The target was a universal stress protein from Actinomycetes.

Target sequence: MAVVVGFIPTPVGFDALDTARAQAESRGGPLIVLNVVHSNDEDDPRHASDGDLDAAADRLRGSAVRVDIRQETSDEDISDVLLDTVEKEKAELLVIGLRRERDVARHLLGITPQKLLLSAPCDVLVV

Starting nanobody: DVQLVESGGGLVQPGGSLRLSCAASGFTSSIYAMGWFRQAPGKEREFIGAIRVRSGNTFYAVSVKGRFTISRDNSKNTLYLQMNSLRPEDTAVYYCAALVRLSGEGIYRTYWGQGTLVTVSS

Folding the sequences together gives this model.
Amino acid sequence: MAVVVGFIPTPVGFDALDTARAQAESRGGPLIVLNVVHSNDEDDPRHASDGDLDAAADRLRGSAVRVDIRQETSDEDISDVLLDTVEKEKAELLVIGLRRERDVARHLLGITPQKLLLSAPCDVLVV
Amino acid sequence: DVQLVESGGGLVQPGGSLRLSCAASGFTSSIYAMGWFRQAPGKEREFIGAIRVRSGNTFYAVSVKGRFTISRDNSKNTLYLQMNSLRPEDTAVYYCAALVRLSGEGIYRTYWGQGTLVTVSS
Repeated sequence: MAVVVGFIPTPVGFDALDTARAQAESRGGPLIVLNVVHSNDEDDPRHASDGDLDAAADRLRGSAVRVDIRQETSDEDISDVLLDTVEKEKAELLVIGLRRERDVARHLLGITPQKLLLSAPCDVLVV
Repeated sequence: DVQLVESGGGLVQPGGSLRLSCAASGFTSSIYAMGWFRQAPGKEREFIGAIRVRSGNTFYAVSVKGRFTISRDNSKNTLYLQMNSLRPEDTAVYYCAALVRLSGEGIYRTYWGQGTLVTVSS
């Protein structure tokens, strides 16, 4: 039973990986880690560098489930890309890092929380 | 039982107006947000807009901004969609959705109504 986590390379984004791994392990996996960036903008703070992706992989090392780390470039709204992945993978849970007192993290994601949460075809865990 | 019931759909001429209602009942957990979606024949479901229950803040899709208004009656737990300047491309089944925070863990779930048909035609 798949779990999808939307990842950005911020403290809350890395914390969301830990939460998502725990959920995937309790549900029998796999864990899909998705970093979404806008095309033509490698300076986008939501863009995970190769080093950020390596750090995510290191953080998830030894997981009891299959972990699939992906980076997708899109001109679409990040929430739409996340939701398309949830549907494609038939995920039972979407994990996103929005809960911290950092409005900056929400702004950097470019996601309107209401649209994402209402649109999800599965439960959403907000970290 | 959680229930969302839409009403107010019907046939309206282009340029006309229509107001949809959505009555929410049976919710034991706090509703965090409510929203409207629509689905035209042969098309995927489209987000229209939402309202945060606590703050009253609204957000709209670009396709309806300036023509549609979302509001909520706090005393009746009822969501409204005021649709003005209607066009034939607004023809769709309109769905109400409620976003509920499930107990304890920061998990959210969306509940859906059954929909109400709006037809915009001469």

All structures and binding changes here were computed rather than measured, reflecting how a structure prediction model rated each variant's interface.

Y108F, in the binder's CDR3 (numbered sequentially along the chain), was predicted to strengthen binding. Both rings rested against target L117 and V126, and both residues made a main-chain hydrogen bond to target V124. Since the contacts stayed the same, a reasonable inference is that this hydrophobic patch suited a ring without a polar hydroxyl. This mutant became the template, the design on which new mutations were made and against which they were judged.

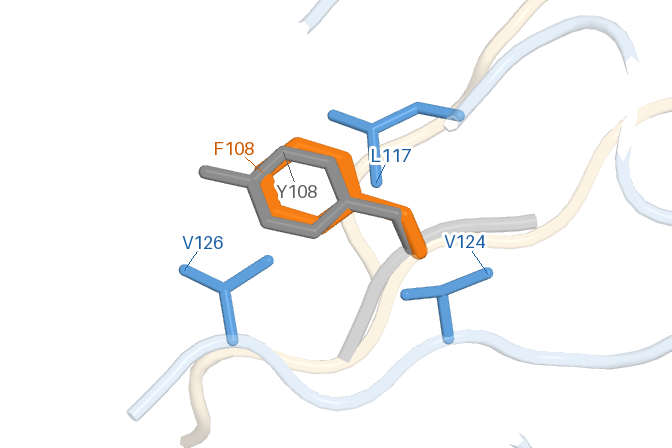
Y108F beside target L117, V124 and V126, with the old side chain in gray, the new one in orange and target residues in blue. The close-ups each come from a single predicted structure, whose polar contacts are dashed; the text counts only contacts that most of the models share.

F108N was strongly disfavored by the calculation. With asparagine replacing the ring that had covered target L117 and V126, the model could not place the nanobody reliably. Asparagine can make the same backbone hydrogen bond in principle, so the likelier problem was putting a small polar amide against nonpolar side chains.

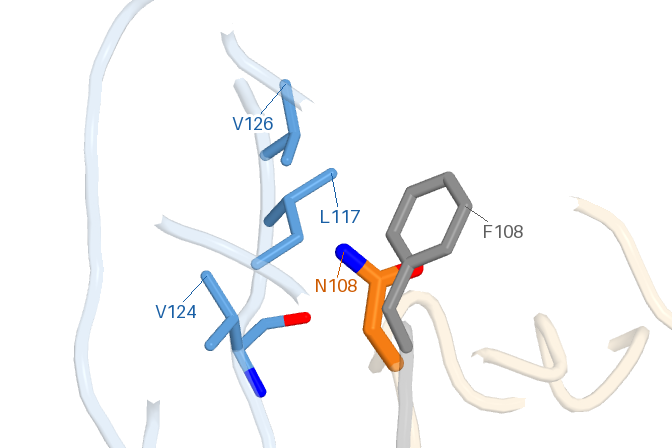
F108N overlaid on the template's pose, with target L117, V124 and V126.

Further along CDR3, T110V gave a large predicted loss. Threonine had touched target L118 while hydrogen bonding to the backbone of target L117 and L118. Valine kept the packing but lost the hydrogen bonds. The two side chains are nearly the same shape, which points to the hydroxyl as the part that mattered.

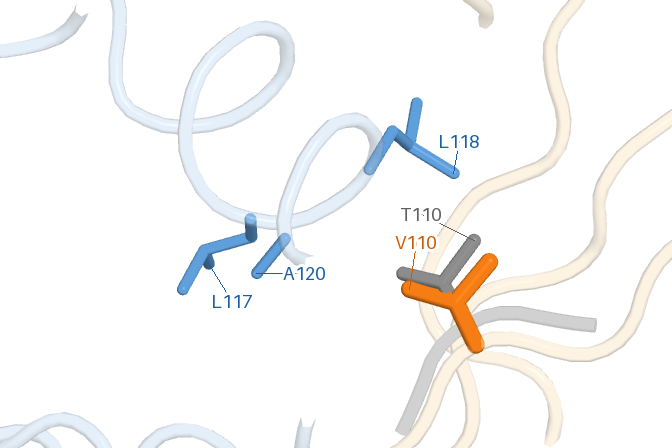
T110V with target L117, L118 and A120.

Next door, R109N was expected to hurt badly. The arginine had lain against D123, in a target loop, and formed a salt bridge with it. The mutant had no dependable binding mode, plausibly because asparagine offers neither the positive charge nor the reach for that pairing.

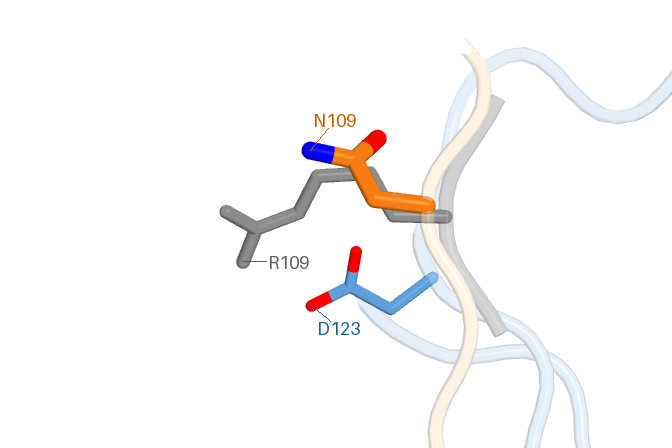
R109N with target D123.

Combining M34L in CDR1 with R109Y was predicted to weaken binding sharply. In the template, binder M34 only grazed target L118, whereas binder R109 held the salt bridge to D123, which tyrosine cannot form. The double mutant's placement was uncertain, and this result alone could not divide the blame.

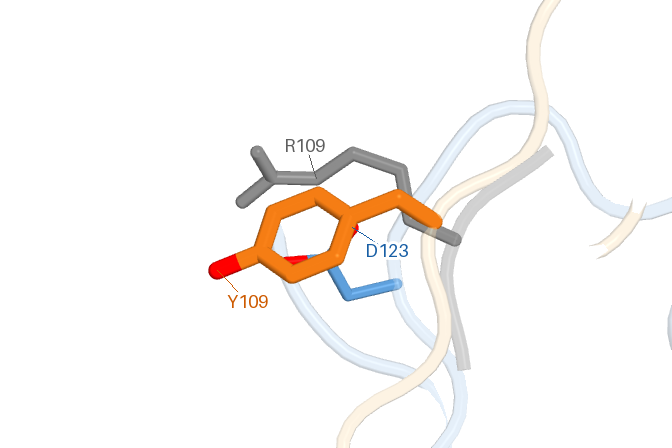
R109Y from the double mutant, overlaid on the template's pose, with target D123.

The CDR3 pair F108V and R109I produced a large predicted loss, with no trustworthy complex to inspect. Valine offered less surface than the ring to target L117 and V126, and isoleucine had no charge for target D123. Either mutation could have been responsible, but hydrophobic character alone did not appear to satisfy this stretch.

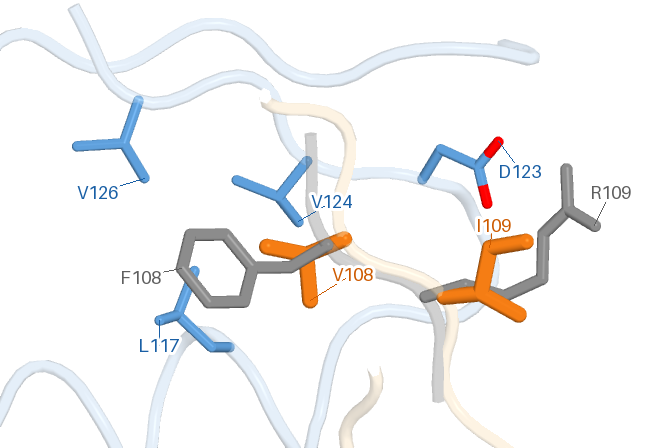
F108V and R109I overlaid on the template's pose, with target L117, D123, V124 and V126.

At the base of CDR3, A97V was heavily disfavored. Alanine had just brushed target L118, and valine packed properly against it, but binder T110 lost its hydrogen bond to the L118 backbone. The added bulk may have nudged the surfaces out of alignment, gaining a nonpolar contact at the cost of a more valuable polar one.

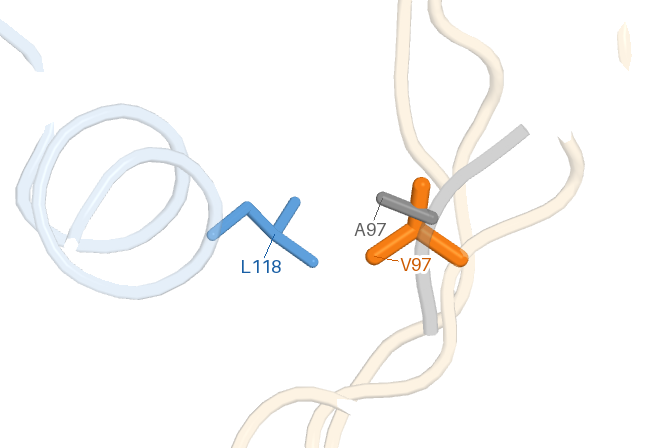
A97V with target L118.

L99Y, also in CDR3, was predicted to weaken binding greatly. The binder's leucine had nestled against L117 and L118 on a target helix, and with tyrosine the model found no convincing fit. A longer, rigid ring with a polar tip was probably hard to accommodate against those leucines.

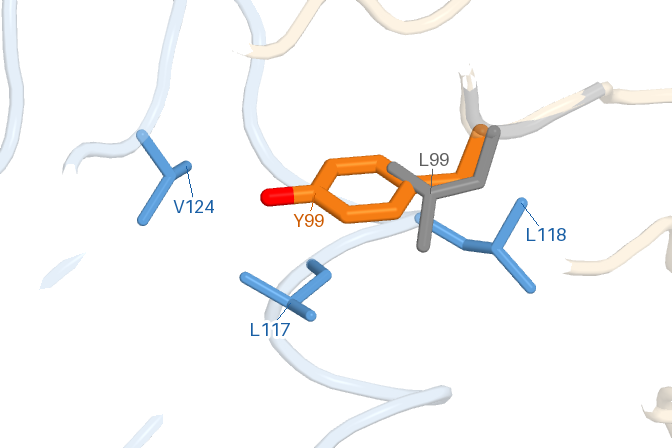
L99Y overlaid on the template's pose, with target L117, L118 and V124.

F108Y together with R109K was expected to hurt a great deal. The first mutation returned the hydroxyl to the patch at target L117 and V126, and the second changed the cation offered to target D123. Both looked conservative, yet the nanobody could no longer be positioned with confidence. Tyrosine had been compatible with the starting interface, which cast suspicion on the lysine.

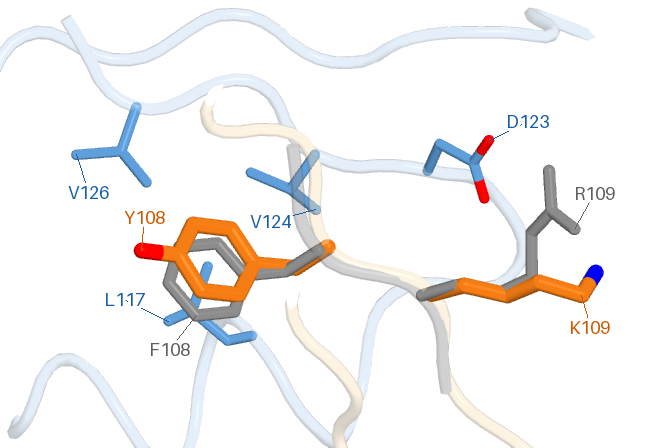
F108Y and R109K overlaid on the template's pose, with target L117, D123, V124 and V126.

G106K, in CDR3, left predicted binding essentially unchanged. Lysine kept the main-chain hydrogen bond that glycine had made with target V126, although binder R109 lost its packing against D123 while retaining the salt bridge. A contact made through the backbone can presumably tolerate a new side chain. The template kept its glycine.

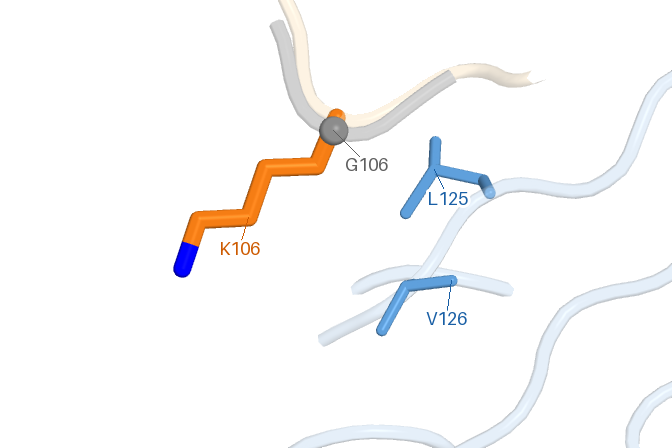
G106K with target L125 and V126.

The calculation strongly disfavored L99W. Leucine's contacts with target L117 and L118 gave way to an unreliable placement, as they had with tyrosine. Two large aromatics failing in the same way suggested limited room at this position.

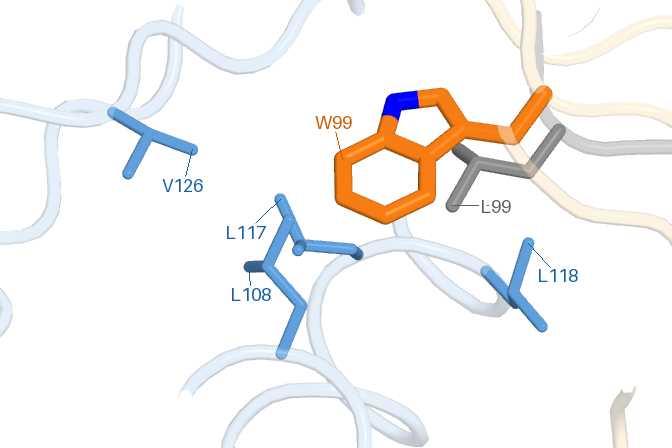
L99W with target L108, L117, L118 and V126.

On its own, R109K brought a large predicted loss. The charge was preserved, but the model no longer settled on a complex, so lysine was enough to do the damage without F108Y. Arginine's flat guanidinium group reaches farther and can meet both oxygens of a carboxylate, and target D123 may have required that geometry.

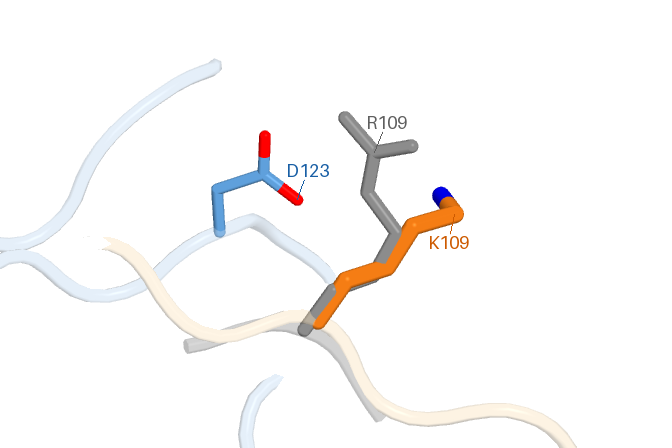
R109K with target D123.

R109Y alone was predicted to weaken binding severely. It removed the salt-bridge partner of target D123 and left the binding mode in doubt. The earlier loss alongside M34L therefore needed no contribution from that mutation, whose own effect remained unknown.

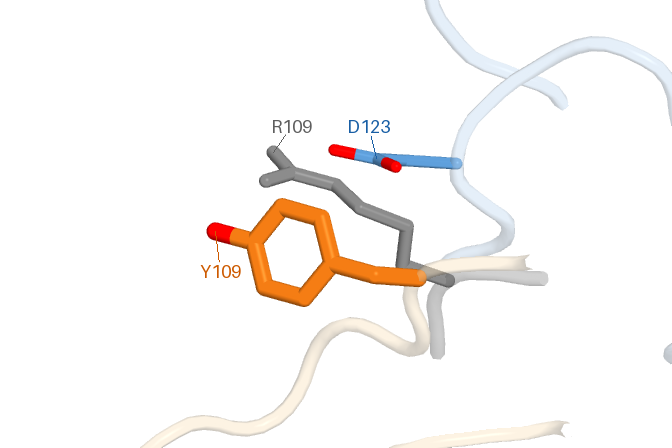
R109Y overlaid on the template's pose, with target D123.

R52N in CDR2, paired with I107L in CDR3, was favored by the calculation. Asparagine touched target Q114 as arginine had, and leucine took over isoleucine's contact with L125 on a target strand. The unchanged partners did not explain the gain. Leucine's branching may have fitted better, or losing a positive charge near target K115 may have helped, but neither mutation was tested alone. Both went into the template.

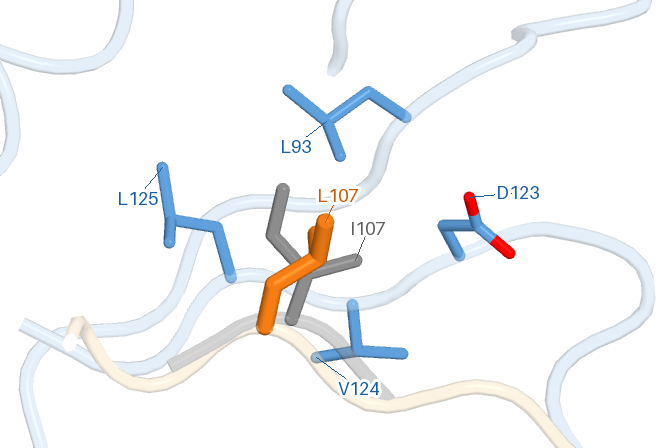
I107L from the double mutant, with target L93, D123, V124 and L125.

Y32A, in CDR1, gave a predicted gain. Neither tyrosine nor alanine made a consistent contact with the target, so the interface offered no direct explanation. Removing a bulky ring might have let nearby loops settle differently, though that is speculation. The mutation was carried forward.

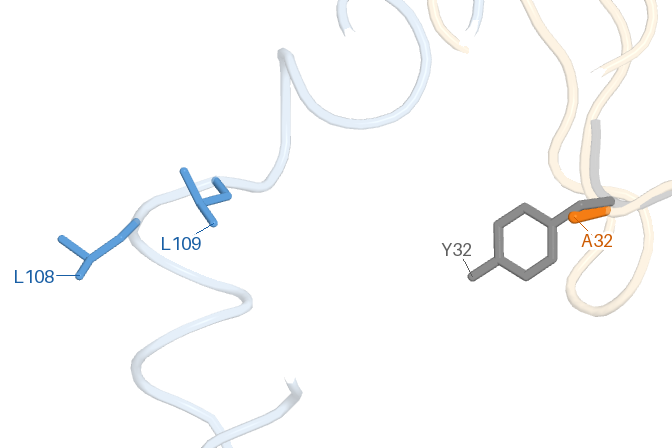
Y32A with target L108 and L109.

On that template, L107D plus R109S was expected to hurt considerably. The nanobody moved to a different pose, in which the aspartate had no steady partner and the serine only skimmed target A105. The hydrophobic contact with target L125 and the salt bridge to D123 were lost together, so their costs could not be separated.

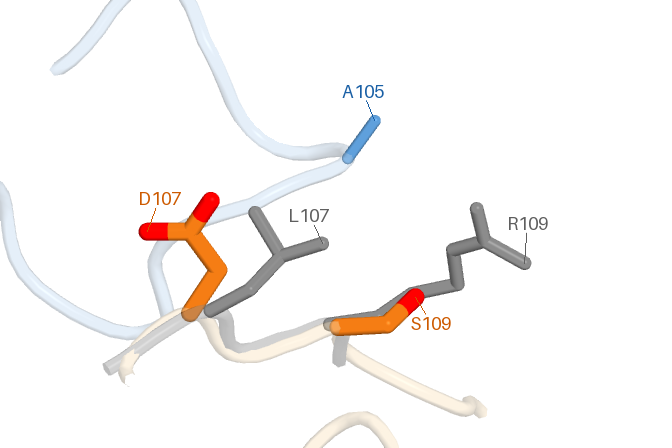
L107D and R109S with target A105, with the template overlaid on the mutant's pose.

For L99I, the model predicted much weaker binding. Isoleucine still packed against target L117 and L118, but binder T110 lost its hydrogen bond to the L118 backbone, just as with A97V. Branching closer to the main chain may have disturbed the local fit. Taken with the aromatic mutants, this suggested that position 99 was sensitive to shape as well as size.

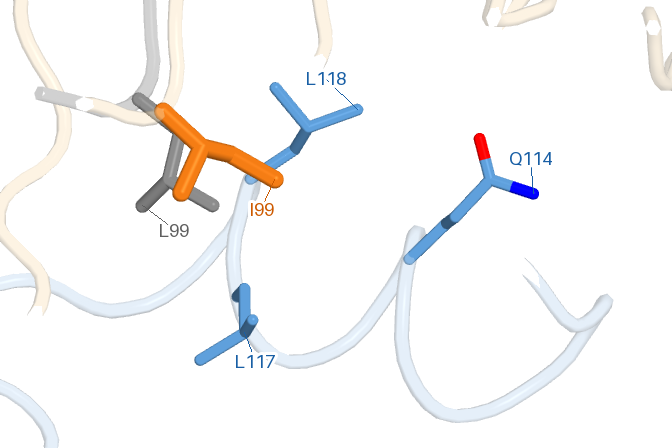
L99I with target Q114, L117 and L118.

R109W was strongly disfavored. The salt bridge to target D123 disappeared, and the nanobody adopted another pose in which tryptophan hydrogen bonded to target Q114. That new bond apparently did not compensate, consistent with every other replacement of this arginine.

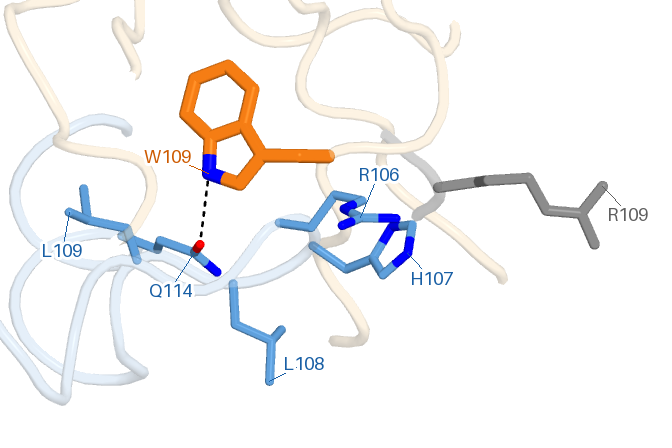
R109W with target R106, H107, L108, L109 and Q114, with the template overlaid on the mutant's pose.

The best design in the series carried Y32A, R52N, I107L and Y108F. It was predicted to bind far better than the starting nanobody, and its interface was modelled with confidence.

Final nanobody: DVQLVESGGGLVQPGGSLRLSCAASGFTSSIAAMGWFRQAPGKEREFIGAINVRSGNTFYAVSVKGRFTISRDNSKNTLYLQMNSLRPEDTAVYYCAALVRLSGEGLFRTYWGQGTLVTVSS

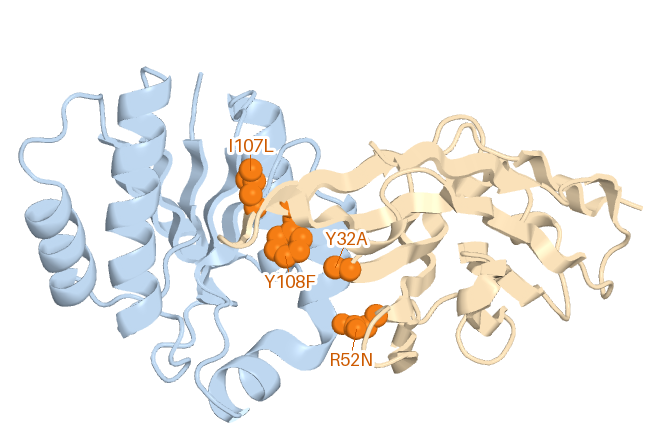
The whole final complex, with the target in pale blue, the binder in pale orange and the side chains that differ from the start as orange spheres.

For this target, the predictions favored a CDR3 that ran along the target strand at V124 to V126 while covering the helical leucines L117 and L118. Binder positions 106 and 108 supplied the main-chain hydrogen bonds to that strand, with either glycine or lysine acceptable at 106. The preferred side chains were an aliphatic residue at 107 against target L125, phenylalanine at 108 against target L117 and V126, and leucine at 99 against target L117 and L118. The polar anchors were binder R109, paired with target D123, and binder T110, bonded to the helix backbone. Around this core, binder F37 lay against target L118 and S119, F47 against target K115, and F59 against target I111, although those three rings were never varied.

The calculation argued against replacing binder R109, even with lysine, removing the hydroxyl at 110, or putting a small polar residue at 108. It also disfavored large aromatics at 99, as well as valine at 97 and isoleucine at 99, which packed against the helix but cost T110 a hydrogen bond. In these predictions, hydrophobic packing paid off only when the neighboring polar contacts stayed intact.